# Substitutions in a minibinder against an RCK C-terminal domain-containing protein

A phenylalanine on a loop of the target marked the modelled binding site, where two helices of an 89-residue minibinder lay against it. The target was an RCK C-terminal domain-containing protein from Planctomycetota, possibly represented here by a single domain.

Target sequence: MPSTSSKRFIMLGMGSFGSALASQLAANGCRVTGVDQRRDRLDAVKNVIHEAIIGDATDRELLENLPIKDSTSVFISLGETISRSLLATLHVKELGARDVVVKGVTKEHGKILSHLGANRVVFPEEMVAKELADKSSWPNVLDFLPIDPEYSVVEITVPESLEGKTLAEADLRSTVGVFVLGLRDVMQGRFQMFPEGRTKLIQDQILLVIGREEELARLREMN

Starting binder: MSFFAASGDDSDLREVFLRAYLRGLRPEIDRLREAARSLVDDEESRAYIDDAADEYERVADDPRSSPSQLLFAVLRAVFILAQAILRNS

This is the structural model for those sequences.
């Protein structure tokens, strides 16, 4: 009888990263318990993972009913609000988690998580940026992609007039005619592909955009 | 080969997390496909749009694909779909 991996994992937060990681672990033969407040996120993976639980991952009572001590690792990916991942980390460590891996939002967030006892803090968006840099410079990679001659892909510093707005409030597709591909925050060491509409724009950030040259020029002039 | 070895062997874990992130972009690429398709009526344009998203899905669903292959498939799909949206808006 061949040996099988029956390692058990808990995934707190089943957004795009969490659900993909949980599905990958399950495909490798691991038992995964996924937790999220949103039913639709859990429904997407419930036929793939071992157990799907609707609930708040910061709720200590919910966590007490999970097999935390029996799990190889607890993964925490609770979105952009750092307080939720801090609370969940604290709770699972107090409940005896053997290994806690947390998706970090900023470098400072990662330092706090480590002090709370997170065994590993990961930054998948930064990993993407580093992978691209290792293959070639960012502009050179873009030169090999299929871009219609009337369009350009450029980096533009967030205009002062957009400071404090979310991407949804700025609505750059409708107001300027450009498409936002990414957002880089050099000061916080953060890179986001396909930033969410609720993402707040700060003047020092750099937008990665595609658009026609005249629309891109208008975006640059919005200061 | 362990996904979560406690040692300093971070290369395997880096690839696992990188693949998870890039595979997690599927809902966004699906949204872009739907948006681009809604803006065009001709079959050749729709086939081009579908091919871009289908290639990403094929690479993402193949457990043997490298993170580099997946990253390129993501970028290719996004650029094709974004240009289709902008051109037809």

Every structure and binding outcome described here came from computation rather than experiment. Each candidate was built from, and compared with, the best design so far, termed the incumbent.

## L13I+A20T+L71A

When placed in the starting design, L13I+A20T+L71A seemed unfavorable to predicted binding. Binder Ile13 lost the leucine's contact with target Arg120, and binder Ala71 reached target Leu132 but no longer Glu131. Binder Thr20 kept the alanine's partners. Thinner packing may have been the cost, and the starting design was retained.

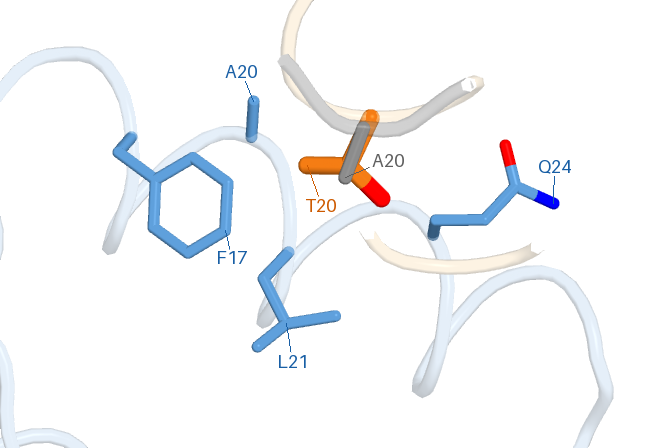
A20T beside target Phe17, Ala20 and Leu21, with the old side chain gray, the new one orange and target residues blue. Throughout, dashed lines are the polar contacts of just the one model drawn; the discussion ignores those that don't recur across predictions.

## V16F+F17V+L18H

The predicted affinity of V16F+F17V+L18H was severely compromised, and no reliable binding arrangement emerged. Binder Phe17 had occupied a hydrophobic pocket of target Phe17, Leu21, Phe75, Val101, Val122 and Met127, while binder Leu18 had rested on target Met127 and Val128. Underfilling the pocket and adding polarity beside it plausibly unseated helix 1.

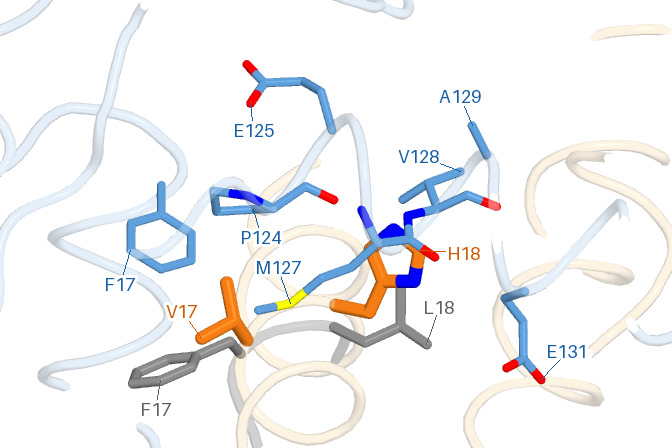
F17V+L18H laid onto the earlier pose, near target Phe17, Met127 and Val128.

## E28N

Computationally, the binder carrying E28N bound more favorably than the starting design and became the incumbent. Both side chains at this helix 1 position lay against target Phe194, the loop phenylalanine. A shorter, neutral amide may have suited that aromatic surface better than a carboxylate, which is costly to shield from water.

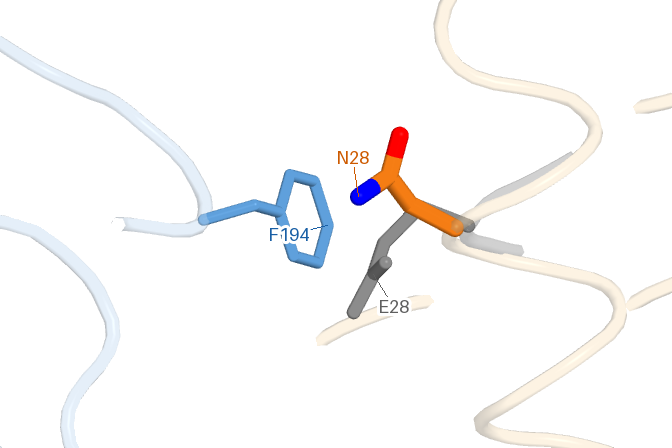
E28N beside target Phe194.

## A82M

According to the prediction, A82M made the binder much worse at holding the target. In helix 3, the alanine had touched target Phe179, whereas methionine also reached Leu181 and Ile210. The added contacts did not explain the loss, although crowding was possible because binder Phe79 already lay against target Leu181.

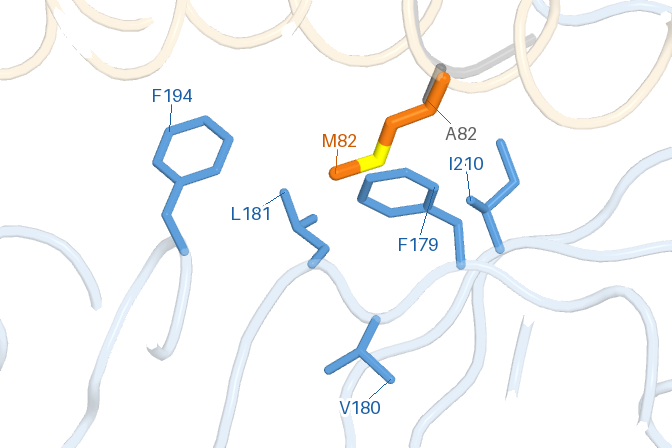
A82M near target Phe179, Leu181 and Ile210.

## A6D+V16L+V78A

A6D+V16L+V78A appeared to favor modelled binding, and all three substitutions were carried forward. Binder Leu16 packed against target Leu21 and Gln24, replacing a backbone hydrogen bond to Gln24, while binder Asp6 made no lasting contact. Binder Ala78 stayed on target Phe194, now joined by binder Ile29, and binder Tyr21 gained a hydrogen bond to the target Met193 backbone. The smaller alanine may have let the helices settle around this loop.

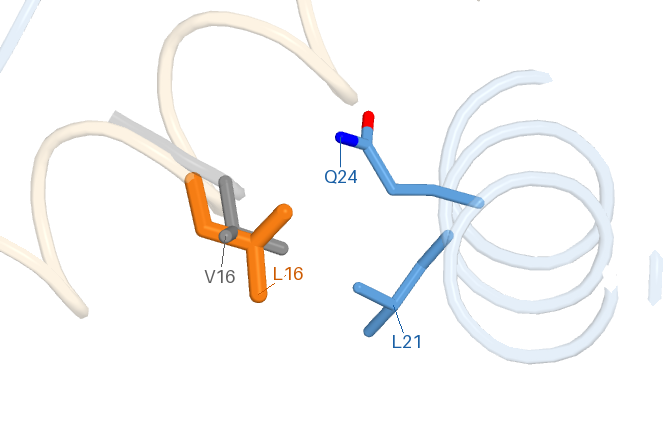
V16L beside target Leu21 and Gln24.

## A20I+L86P+S89N

For A20I+L86P+S89N, computed affinity fell sharply. Binder Ile20 kept the alanine's partners and Asn89 lay clear of the target, but Pro86 gave up the leucine's contacts with target Tyr151, Val178, Phe179 and Ile210. The binder also shifted. Proline, lacking a backbone amide hydrogen, may have disrupted the end of helix 3.

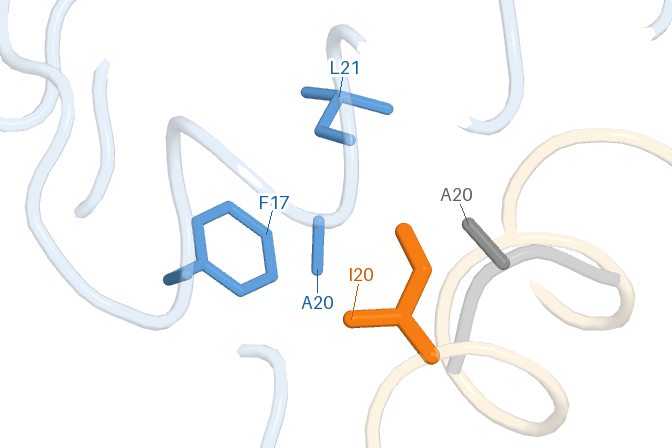
A20I beside target Phe17, Ala20 and Leu21.

## R76Q

In the computation, the R76Q candidate bound comparably to the incumbent and was not adopted. Packing at this helix 3 position moved from target Pro146 to Leu145, and the positive charge appeared dispensable.

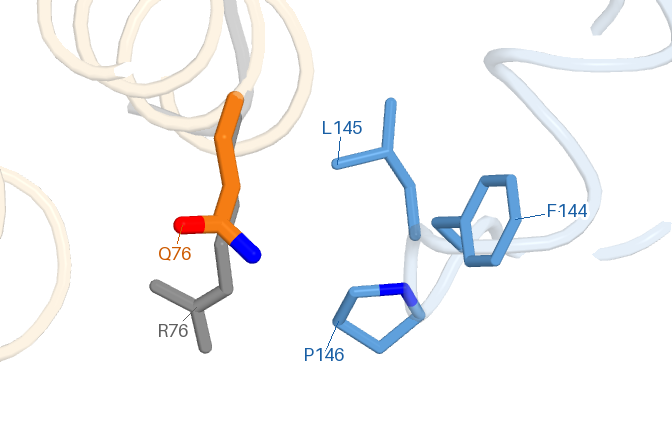
R76Q near target Phe144, Leu145 and Pro146.

## F3Y+Y21L+I29M

F3Y+Y21L+I29M was predicted to leave the binder far less able to hold the target, and the complex could not be modelled with confidence. Binder Tyr21 had spanned target Phe17, Pro124, Glu125 and Val128 while hydrogen bonding to the Met193 backbone. Leucine offered neither ring nor hydroxyl, a plausible cause, although binder Phe3 and Ile29 had also contacted the target.

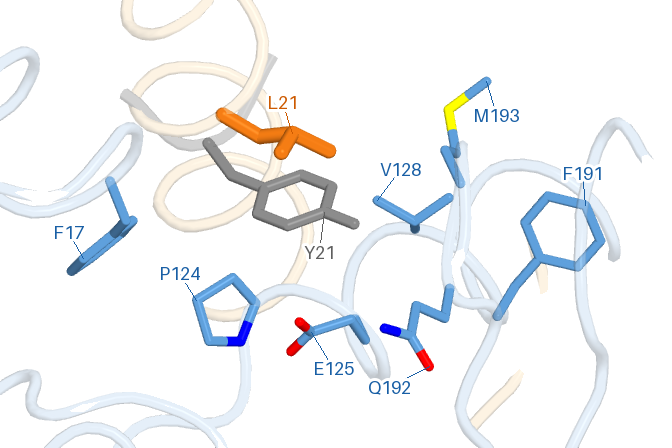
Y21L laid onto the earlier pose, near target Phe17, Pro124, Val128 and Met193.

## A78N

Placed in the incumbent, A78N seemed highly unfavorable to predicted binding, leaving no dependable pose. Valine and alanine had both fitted against target Phe194 here. Asparagine probably put a polar amide in a tight, nonpolar space without hydrogen-bond partners.

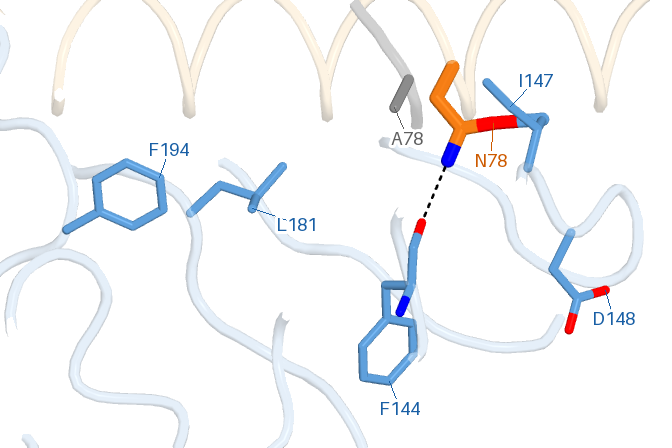
A78N with target Phe144, Leu181 and Phe194.

## F17Q+L22E+N28Q

Expected affinity for F17Q+L22E+N28Q was greatly compromised. The binder shifted, and its Gln17 only grazed target Glu131 instead of filling the hydrophobic pocket. Binder Glu22 lost the leucine's marginal contacts, while Gln28 remained on target Phe194. As with F17V, loss of the aromatic anchor was a likely cause but was not isolated.

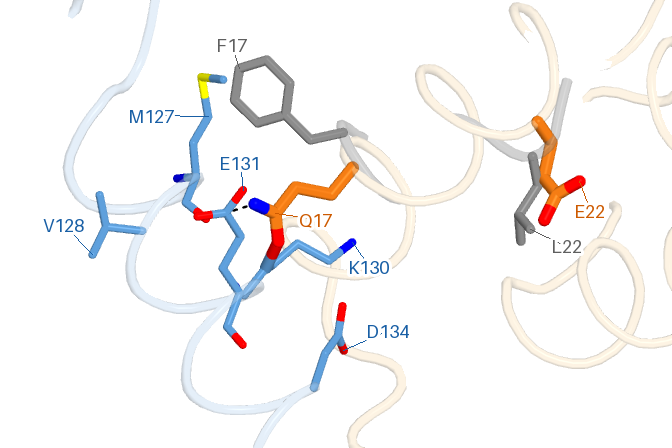
F17Q+L22E near target Met127, Val128 and Glu131, with the old binder laid onto the new pose.

## A35E+F79I+A82M

Computationally, A35E+F79I+A82M bound more favorably than the incumbent and replaced it. Binder Glu35 formed a salt bridge with target Arg173, where alanine had made no steady contact. Binder Ile79 kept target Leu145, Ile147 and Val153 but released Leu142 and Leu181. Binder Met82 covered target Phe179, Leu181, Phe194 and Ile210.

A82M alone had fared badly, so the smaller residue at binder position 79, or the earlier V78A, may have made room for it. The salt bridge could also have accounted for the gain.

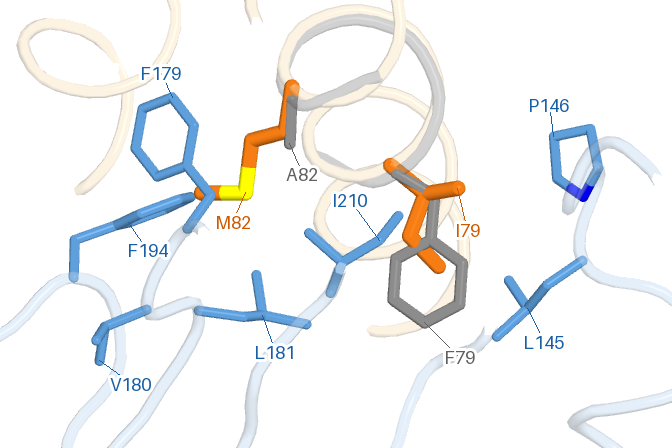
F79I+A82M near target Leu145, Phe179, Leu181 and Ile210.

## A5I+G24R+A78S

According to the prediction, A5I+G24R+A78S weakened the binder's hold. Binder Arg24 lay against target Ser16 and Phe17 in place of glycine's backbone hydrogen bond to Ser16, and binder Ile5 remained peripheral. Binder Ser78 still met target Phe194, where its polarity, like asparagine's, may have been unwelcome.

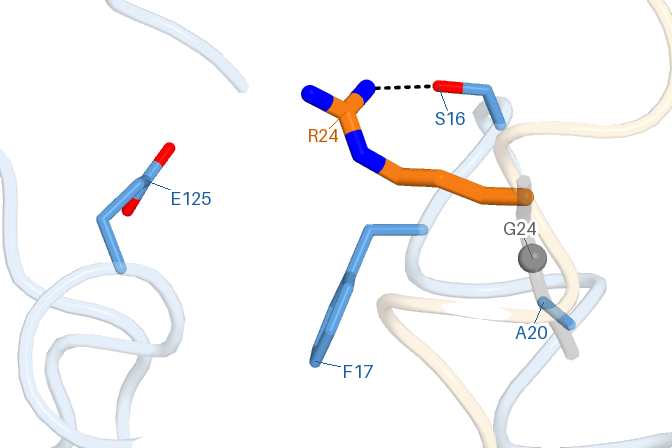
G24R near target Ser16 and Phe17.

## L32F+E35W+R87K

L32F+E35W+R87K appeared strongly unfavorable to modelled binding. Binder Phe32 kept the leucine's partners, but Trp35 exchanged the salt bridge for packing against target Arg173 and Phe179. Binder Lys87 lost the arginine's salt bridge to target Asp148 and backbone hydrogen bond to Tyr151. Aromatic bulk apparently did not compensate for these polar links.

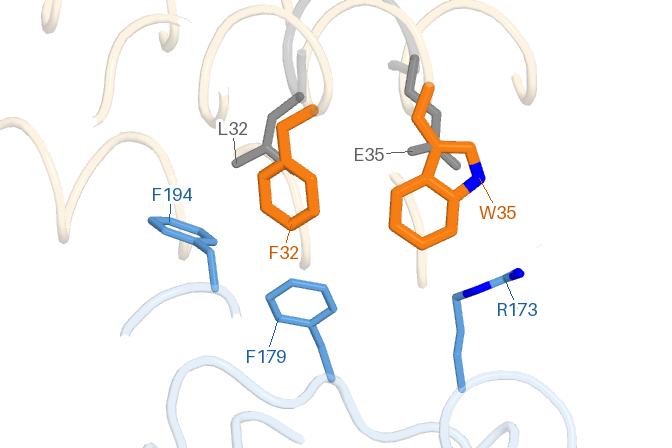
L32F+E35W beside target Arg173, Phe179 and Phe194.

## L71R+M82A+Q83V

Predicted affinity for L71R+M82A+Q83V was reduced. Binder Arg71 gained polar bonds to target Glu131 and Ser137 but surrendered packing with Leu132, Trp138 and Met193. Binder Ala82 reached only target Phe179, and binder Val83 lost hydrogen bonds to the target backbone at Pro146 and Asp148. The losses along helix 3 probably outweighed the gains.

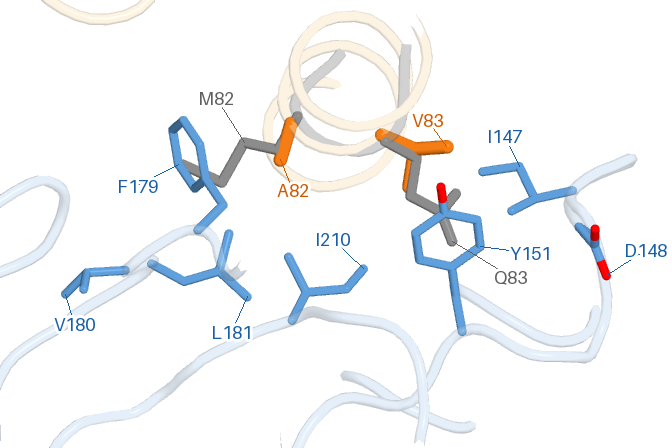
M82A+Q83V near target Ile147, Tyr151, Phe179 and Ile210.

## F3L+R14Q+G24S

As modelled, F3L+R14Q+G24S bound about as well as the incumbent, which was retained. Binder Leu3 kept a backbone hydrogen bond to target Lys7 but lost packing with Leu25 and Asn28. Binder Gln14 gave up the salt bridge to target Glu131, and binder Ser24 rested on target Ser16 and Phe17. The lost contacts were presumably minor, or were offset by new packing from binder Leu13.

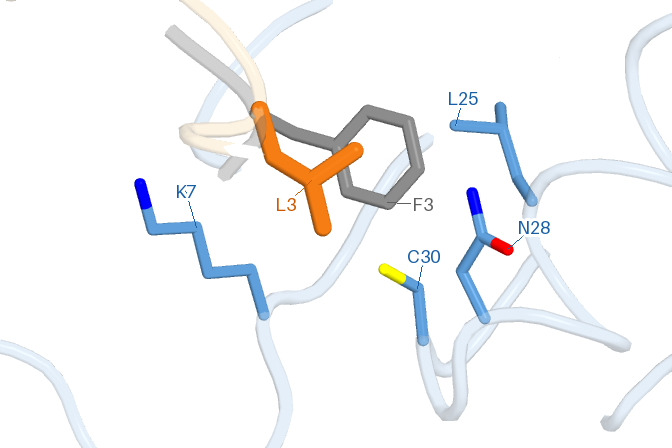
F3L near target Lys7, Leu25 and Asn28.

## R14Q+I79M+Q83V

By prediction, R14Q+I79M+Q83V made the binder no better or worse at holding the target, so the incumbent stood. Binder position 14 lost its salt bridge and position 83 its hydrogen bonds. Binder Met79 left target Leu145 and Ile147 for Val141, Leu181 and Ile210 while keeping Val153, a repacking that may have compensated.

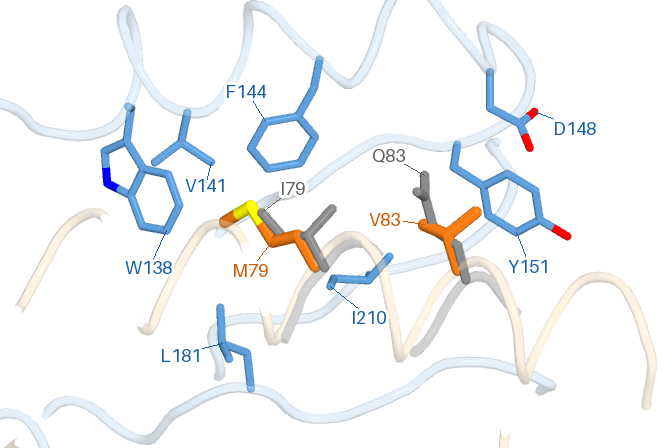
I79M+Q83V near target Val141, Tyr151, Leu181 and Ile210.

## F3V+E35K+M82F

In the incumbent, F3V+E35K+M82F seemed unfavorable to computed binding. Binder Lys35 placed a positive charge beside target Arg173, probably turning attraction into repulsion. Binder Val3 lost its backbone hydrogen bond to target Lys7. Binder Phe82 kept the methionine's partners, and its own effect was unresolved.

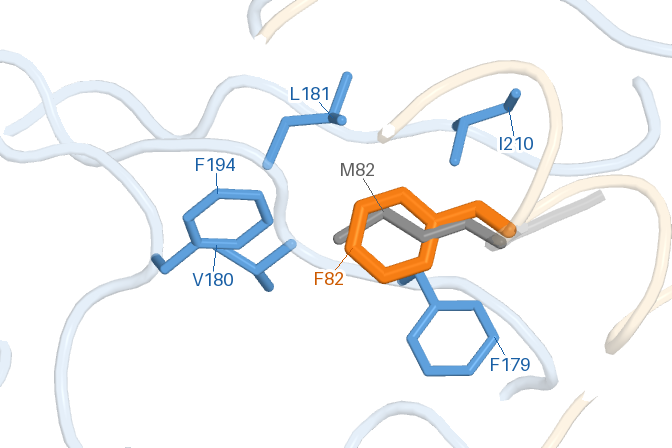
M82F near target Phe179, Leu181, Phe194 and Ile210.

## Combined substitutions: A6D+V16L+E28N+A35E+V78A+F79I+A82M

The best design overall carried these seven substitutions. Its interface was modelled with confidence, and its predicted binding was far better than that of the starting design.

Final binder: MSFFADSGDDSDLRELFLRAYLRGLRPNIDRLREEARSLVDDEESRAYIDDAADEYERVADDPRSSPSQLLFAVLRAAIILMQAILRNS

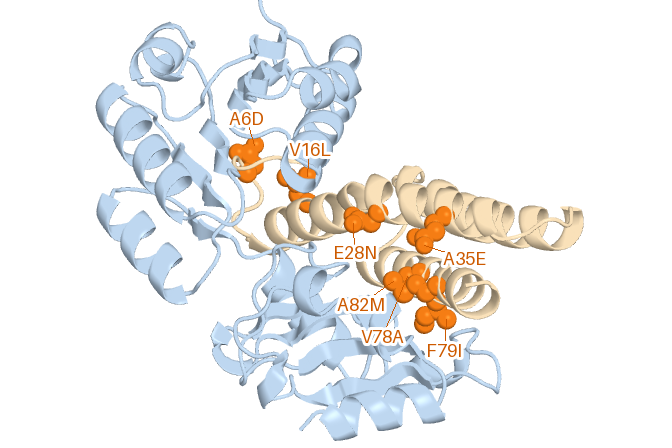
The final complex, with the target pale blue, the binder pale orange and side chains that differ from the start as orange spheres.

## What the predictions favored

On binder helix 1, the predictions favored Phe17 in the hydrophobic pocket, Leu18 beside it and Tyr21 reaching the target Met193 backbone, although none was varied alone. Around target Phe194, they preferred neutral asparagine to glutamate at binder position 28 and a small, nonpolar residue at 78. An acidic residue at binder position 35 complemented target Arg173.

On binder helix 3, the favored design had hydrophobic residues at 71, 79, 82 and 86, with Arg87 facing target Asp148. Methionine at 82 featured in an improvement only with smaller neighbors at 78 and 79. Binder Arg14 and Arg76 appeared replaceable by glutamine.

The predictions argued against polarity at binder position 78 and against enlarging 82 beside bulky neighbors. Less directly, candidates with several substitutions weighed against removing the rings at 17 and 21, placing a positive charge at 35 and introducing proline at 86.